Substitutions in an antibody Fv directed at a GIY-YIG domain-containing protein

The target is a GIY-YIG domain-containing protein from Flavobacteriaceae: MNFTTYIIYSKTLNRYYVGSTENIDTRLLRHNNGNGSTYTKKANDWVLKWQRDFKTRLEAVSFELLIKRKKSRKYIEYLISTGIQE

The starting Fv has a heavy chain (HC) and a light chain (LC), each numbered sequentially: VH: EVQLVQSGAEVKKPGASVKVSCKASGYISTDSDAHWVRQAPGQGLEWIGGIFSLVDEIKYRQKFQGRVTMTADTSTSTVYMELSSLRSEDTAVYYCARGLDDDSNPLRLLIKFVWGQGTLVTVSS VL: DVQVTQSPSSLSASVGDRVTITCRSSQSTRSGFGKYYLSWYLHKPGKAPQLLIYEVSNRASGVPDRFSGSGSGTDFTLTISSLQPEDFATYYCMQIYGLTYTFGQGTKVEIK

Modelled complex:
Amino acid sequence: MNFTTYIIYSKTLNRYYVGSTENIDTRLLRHNNGNGSTYTKKANDWVLKWQRDFKTRLEAVSFELLIKRKKSRKYIEYLISTGIQE
Amino acid sequence: EVQLVQSGAEVKKPGASVKVSCKASGYISTDSDAHWVRQAPGQGLEWIGGIFSLVDEIKYRQKFQGRVTMTADTSTSTVYMELSSLRSEDTAVYYCARGLDDDSNPLRLLIKFVWGQGTLVTVSS
Amino acid sequence: DVQVTQSPSSLSASVGDRVTITCRSSQSTRSGFGKYYLSWYLHKPGKAPQLLIYEVSNRASGVPDRFSGSGSGTDFTLTISSLQPEDFATYYCMQIYGLTYTFGQGTKVEIK
């Protein structure tokens, strides 16, 4: 079982959102169906840009909080540049 | 314009350690990444590892894990690579490289570098 | 770790020849911006590596038009349309994935 820290992007809002989840596919659908957070309800065009899997929930949440604390678009875009595996 | 100046050539015995320095002259961003790459005689370029300052991470190529330590001294704009338990196959020219910051395009930190002049490390009995 | 294999390991060519070098990655490494961070470098003895191509196909500043790059997925190509005397060197592809930088083993281009 993996816990995932992720970054999604809305072109409509030109904004990133950072979160963590046990199931990225389900979580992305909830964001795009208006069942996400207060921020993500403002759009329905959220696209996955980056993710990192962890073995524990604590690790994934800790990394999510680290990204949010940076408050840096440069930092987020650097992470996105490091790639999503396919 | 920034220049990287590396410490001088070293001759070492097997089992010893070597520490190579790389000092930046001129402006270099605190977000600039640092890399070490080597080339053994008759061999290709080999990435050893890097310090990724923007994301506060240090990564090493798996074959060097446990033998290499990379550090930075921001007060002197100097990065270091220490390689321990030296073997004859560690004989190589060691290069440092620093990412060039471009606030308008952070992707350039990953691909544009300034390079040091190289440091020859010779490991022989 | 991603493995990167170049072909050929060496080649002999004359000035004016078209030269093609290929690079294959063990896995596709596309970023969240839809980019492959696959670069090509030129390296001559006693000199620092010189960036030729970044992000598969973008020519670095000051690099002549005879150098071009292409590819996608796991397969990438550097082409020199008309080889010049200064182009006899060793060429490397380099792929970035997860903060790991991986060079191909190199292709030595020698005068025929």

Every structure and every statement about binding below rests on computation rather than experiment.

If S to M at position 31 of the LC is engineered into this binder, the target is predicted to find it an essentially unchanged partner. LC S31 rests against target S81, whereas the longer methionine lies against T82. The backbone of LC G32 gains hydrogen bonds to the target backbone at S81 and G83, but HC D56 loses its salt bridge to target K70, and HC L107 and L110 no longer pack against target S81. These changes may offset one another. The starting design remains the current lead.

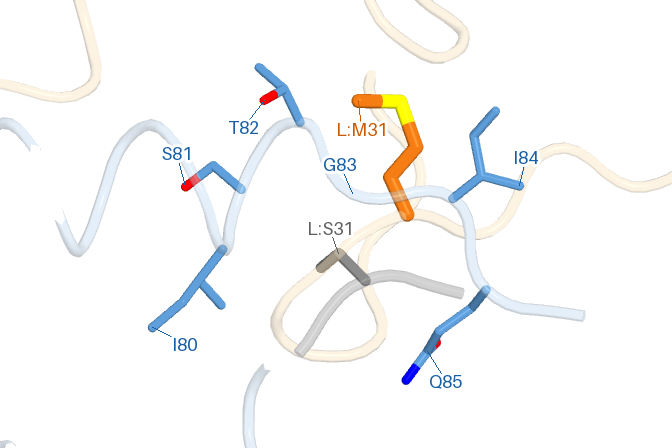
S to M at LC position 31 is shown beside target I80 through Q85, with the old side chain gray, the new one orange and target residues blue. The close-ups each come from a single predicted structure, whose polar contacts are dashed; the text counts only contacts that most of the models share.

The thing to know about combining D to W at HC position 101, S to F at LC position 28 and G to D at LC position 32 is that it greatly weakens the predicted interaction. In the current lead, HC D101 forms a salt bridge with target K74, LC S28 grazes target E86, and the LC G32 backbone hydrogen-bonds to target K49 and I80. The mutant cannot be placed reliably on the target. Losing a charge pair or crowding the glycine site could be responsible, but the effects cannot be separated, and no substitution is kept.

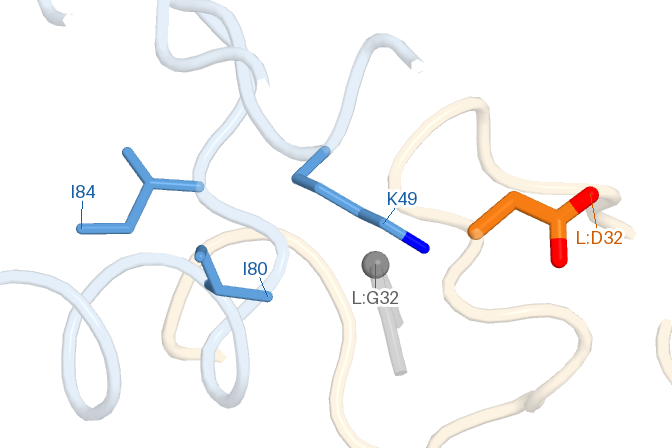
G to D at LC position 32 is shown with target K49, I80 and I84.

In the mutant with Y to L at LC position 37, predicted recognition of the target improves over the current lead. The tyrosine contacts target S81, while the leucine settles against T82. A smaller aliphatic side chain may fit better beside the end of this target helix, where threonine offers a methyl group for nonpolar contact. This mutant becomes the current lead.

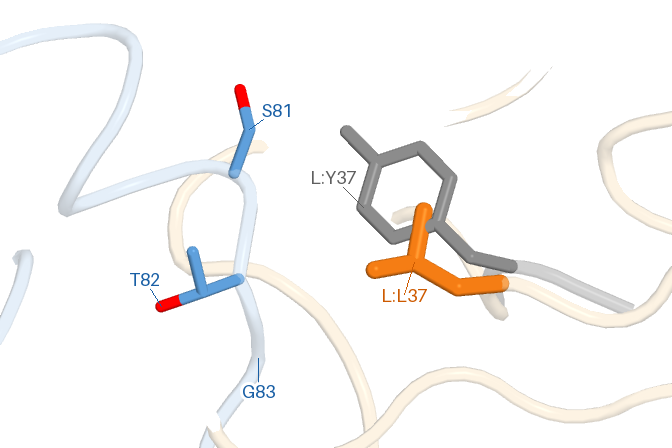
Y to L at LC position 37 is shown with target S81, T82 and G83.

If D to W at HC position 33, T to L at LC position 29 and Y to T at LC position 97 are introduced together, the target is expected to find the binder a far looser partner. Beforehand, HC D33 hydrogen-bonds to target Y78, and LC Y97 lies against target I84 and Q85, which LC T29 only brushes. No dependable bound arrangement emerges for the mutant. The lost hydrogen bond and the lost aromatic surface are both plausible causes, though neither is isolated. The current lead stands.

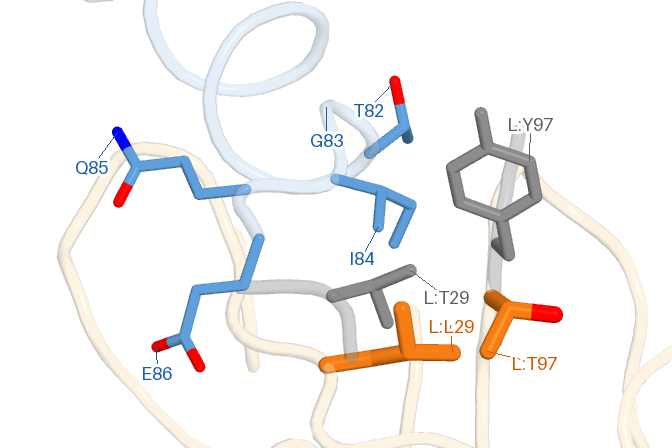
T to L at LC position 29 and Y to T at LC position 97 are shown with target T82 through E86.

The thing to know about L to K at HC position 107 is that it leaves the computed interaction much as it was. The leucine packs against target E77 and Y78, whereas the lysine only skims target S81. The leucine's packing therefore appears to contribute little, and the substitution is not carried forward.

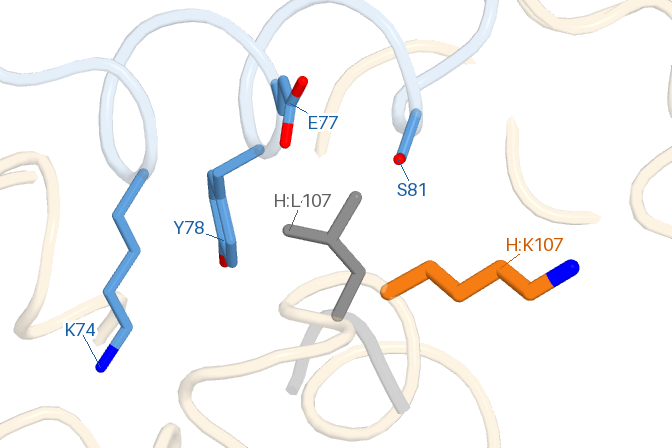
L to K at HC position 107 is shown with target K74, E77, Y78 and S81.

In the mutant with F to Y at LC position 33, modelled recognition is poorer than in the current lead. The phenylalanine covers target E77, I80 and S81; the tyrosine keeps E77 and I80 but loses S81. Its added hydroxyl may shift the ring or be costly to shield from water. LC F33 is retained.

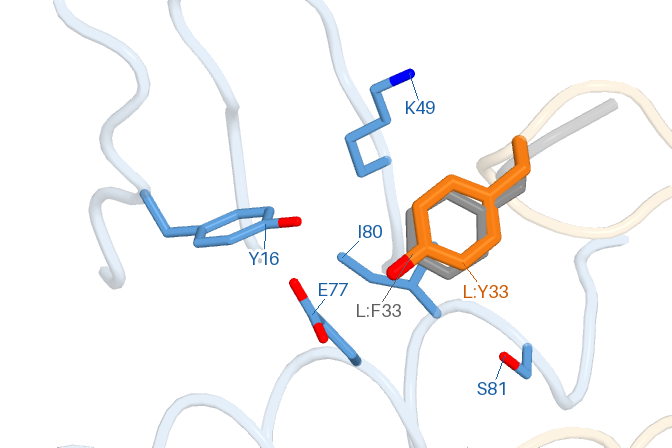
F to Y at LC position 33 is shown with target Y16, K49, E77, I80 and S81.

If I to V at LC position 96 is built in, the target is predicted to hold the binder about as tightly as before. The isoleucine makes only marginal contact with target T82, and the shorter valine has no persistent target contact. LC F33 also loses its contact with target S81, which suggests that this loss alone does not explain the cost of tyrosine at LC position 33. The current lead is unchanged.

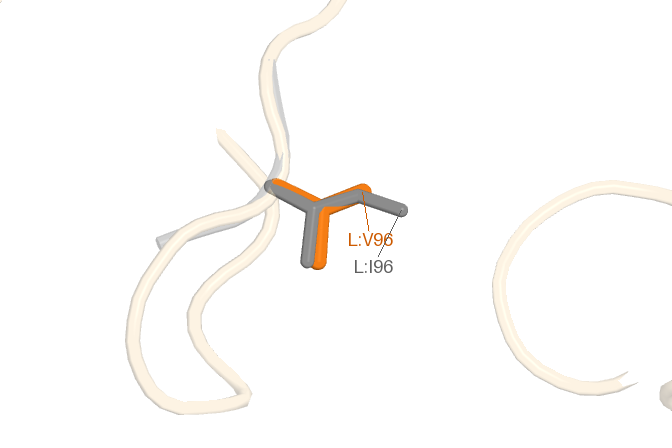
I to V at LC position 96 is shown, with no target residue near enough to be drawn.

The main point about L to E at HC position 109 is that it sharply weakens the predicted interaction. The leucine only grazes target K74, yet the mutant has no reliable placement on the target. So light a contact does not explain the result. One possibility is that a charge here disturbs the conformation of the HC CDR3 loop. The leucine stays.

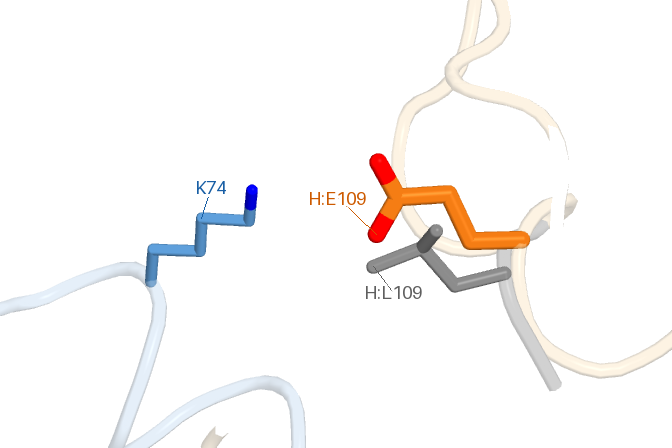
L to E at HC position 109 is shown with target K74.

In the mutant with L to Y at HC position 107, computed recognition roughly equals that of the current lead. Packing against target E77 and Y78 gives way to a glancing contact with S81, while neighboring HC P106 comes to rest on target K74. The position appears to tolerate an aromatic ring as well as a charge. The substitution is not adopted.

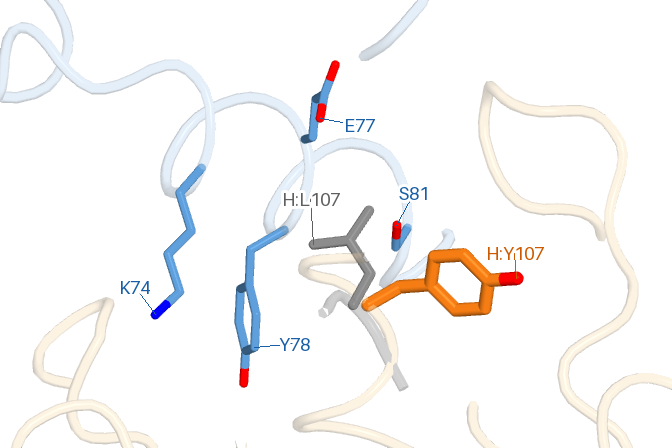
L to Y at HC position 107 is shown with target K74, E77, Y78 and S81.

If D to K at HC position 31, L to R at HC position 107 and S to K at LC position 28 are engineered together, the target is expected to find the binder much the same partner. HC position 31 trades a salt bridge with target K74 for a like charge near target K70, and HC L54 loses contact with K74. HC R107 merely brushes target S81, giving up the leucine's packing. LC K28 keeps the backbone hydrogen bond to target E86 and replaces the serine's additional hydrogen bond with packing. The HC D31 salt bridge may be dispensable, although the other substitutions could mask its loss. None is kept.

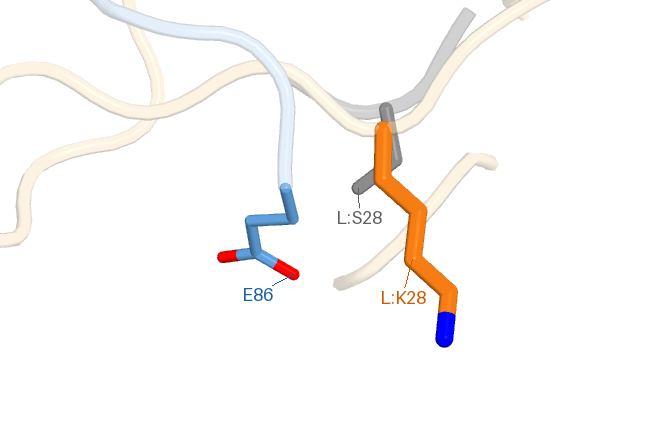
S to K at LC position 28 is shown with target E86.

The thing to know about L to M at LC position 99 is that it strengthens the modelled interaction. Both side chains lie against target T82, but in the mutant LC Y97 also packs against target G83. The flexible, unbranched methionine may let the LC CDR3 loop sit more closely around the end of the helix. This mutant becomes the current lead.

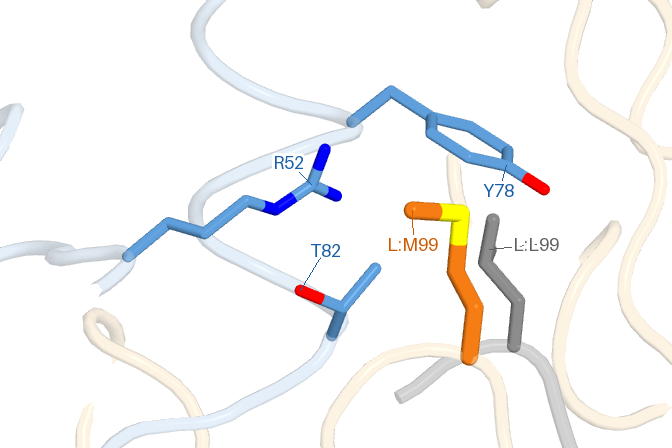
L to M at LC position 99 is shown with target R52, Y78 and T82.

In the mutant combining L to K at HC position 107, S to N at LC position 31 and G to L at LC position 98, predicted recognition improves over the current lead. HC K107 exchanges packing against target E77, Y78 and S81 for a faint contact with S81. LC N31 keeps the serine's contact with target S81 and adds a hydrogen bond to its backbone. LC L98 preserves the backbone hydrogen bond to target T82, and its side chain reaches G83 and Q85.

Elsewhere, target K74 gains a salt bridge from HC D103 and packing from HC P106, and LC Y97 hydrogen-bonds to the backbone of target I84. A like-charge approach between HC K59 and target R52 disappears, as do the hydrogen bonds from LC S28 to target E86. This mutant alone cannot apportion the gain. It becomes the current lead, with all three substitutions.

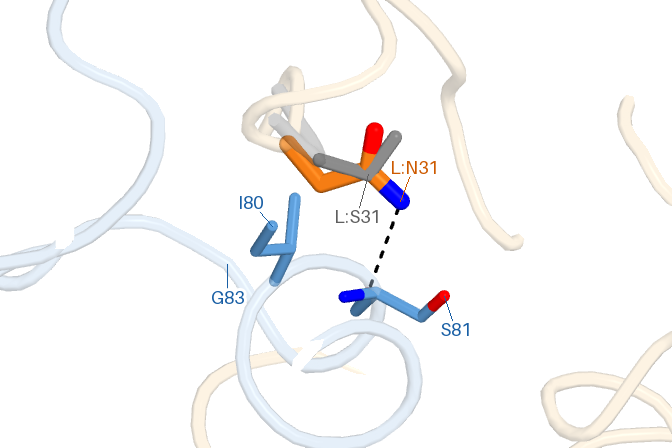
S to N at LC position 31 is shown with target I80, S81 and G83.

If L to G at LC position 98 is introduced alone, the target is predicted to find the binder a looser partner. The backbone hydrogen bond to target T82 survives, but the leucine's packing against G83 and Q85 is gone, and LC Y97 also loses target G83. This reversion isolates the leucine side chain, which probably helps by covering the target loop just beyond the helix. LC L98 is retained.

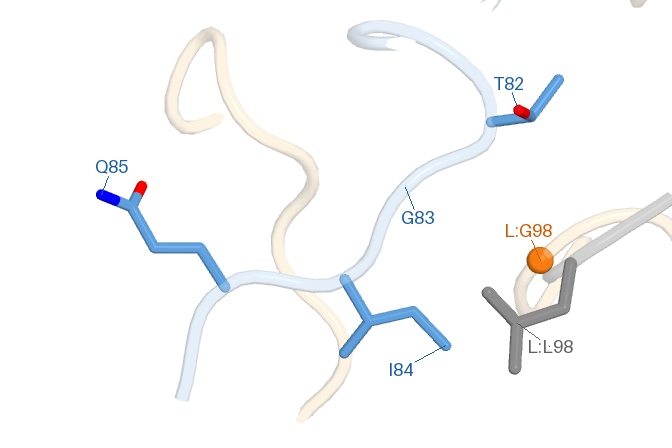
L to G at LC position 98 is shown with target T82, G83, I84 and Q85.

The point to note about L to I at LC position 37 is that it weakens the computed interaction. In the current lead the leucine only skims target S81, and isoleucine does the same, so the contacts leave the difference unexplained. Since leucine also outranks tyrosine here, side-chain shape may matter more than hydrophobicity alone. The current lead stands.

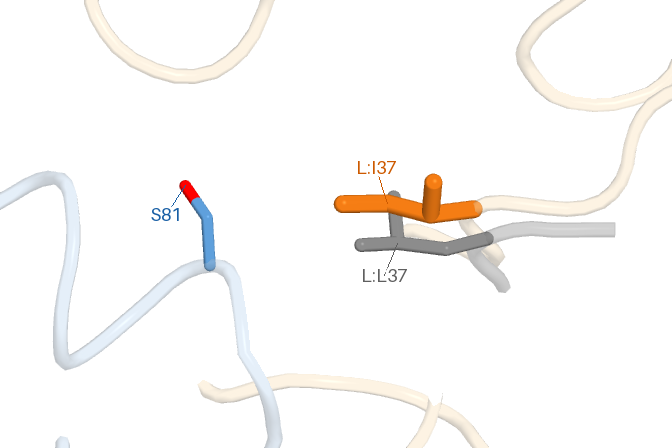
L to I at LC position 37 is shown with target S81.

In the mutant combining K to L at HC position 107, L to P at HC position 110 and L to G at LC position 98, predicted recognition is poorer than in the current lead. Either residue at HC position 107 just brushes target S81. HC L110 packs against target Y78, S81 and T82, whereas proline scarcely reaches Y78. LC G98 keeps the hydrogen bond to target T82 and adds one from its backbone to Q85, but lacks the leucine's packing. HC L109 gains contact with target T82, while HC D33 loses packing against target Y78, and HC D103 and P106 disengage from target K74. Because the glycine is unfavorable on its own, the proline's share is uncertain. The mutant is not kept.

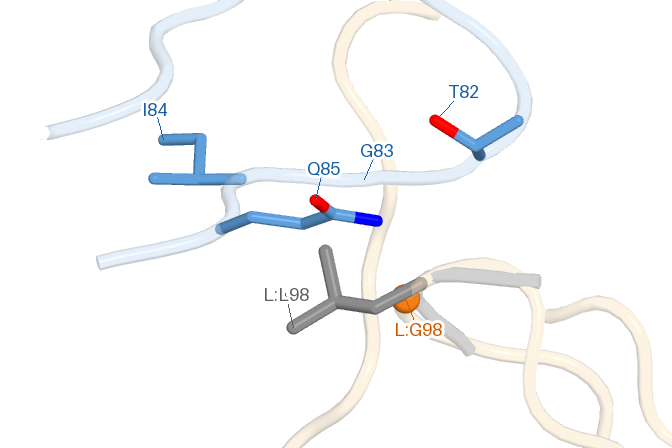
L to G at LC position 98 is shown with target T82 through Q85.

The best design overall carries L to K at HC position 107 and, in the LC, S to N at position 31, Y to L at position 37, G to L at position 98 and L to M at position 99. Its interface is modelled with confidence, and it is predicted to bind far better than the starting design.

Its sequence is: VH: EVQLVQSGAEVKKPGASVKVSCKASGYISTDSDAHWVRQAPGQGLEWIGGIFSLVDEIKYRQKFQGRVTMTADTSTSTVYMELSSLRSEDTAVYYCARGLDDDSNPKRLLIKFVWGQGTLVTVSS VL: DVQVTQSPSSLSASVGDRVTITCRSSQSTRNGFGKYLLSWYLHKPGKAPQLLIYEVSNRASGVPDRFSGSGSGTDFTLTISSLQPEDFATYYCMQIYLMTYTFGQGTKVEIK

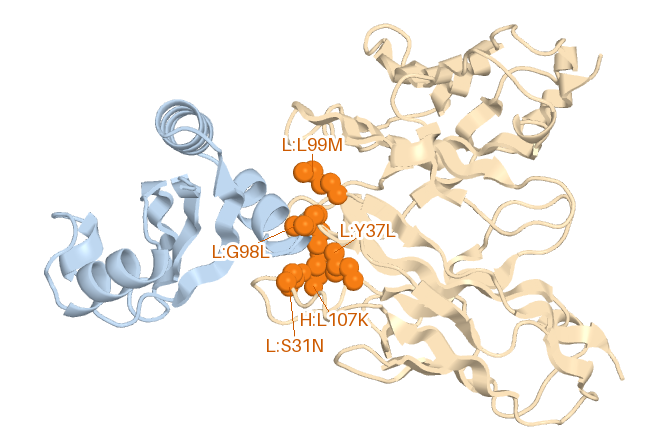
The whole final complex is shown with the target pale blue, the binder pale orange and the side chains that differ from the start as orange spheres.

The predictions favor a binder that covers the target helix from K74 to T82 and the loop that follows. In the HC, acidic D31, D101 and D103 pair with target K74, and E57 pairs with target R52. HC D33 hydrogen-bonds to target Y78, around which nonpolar HC L54, V55, L109 and L110 gather. Most of these roles are inferred from contacts rather than single substitutions. HC position 107 accepts aliphatic, aromatic and basic side chains.

In the LC, single substitutions favor phenylalanine at position 33 against the helix, leucine at 37, leucine at 98 over target G83 and Q85, and methionine at 99 against target T82. LC N31, G32 and Y97 supply hydrogen bonds to the target backbone. The predictions disfavor glutamate at HC position 109 and, in the LC, tyrosine at 33, tyrosine or isoleucine at 37, and glycine at 98. Tryptophan at HC position 33 or 101, proline at HC position 110, aspartate at LC position 32 and threonine at LC position 97 also warrant caution, although each appears only alongside other substitutions.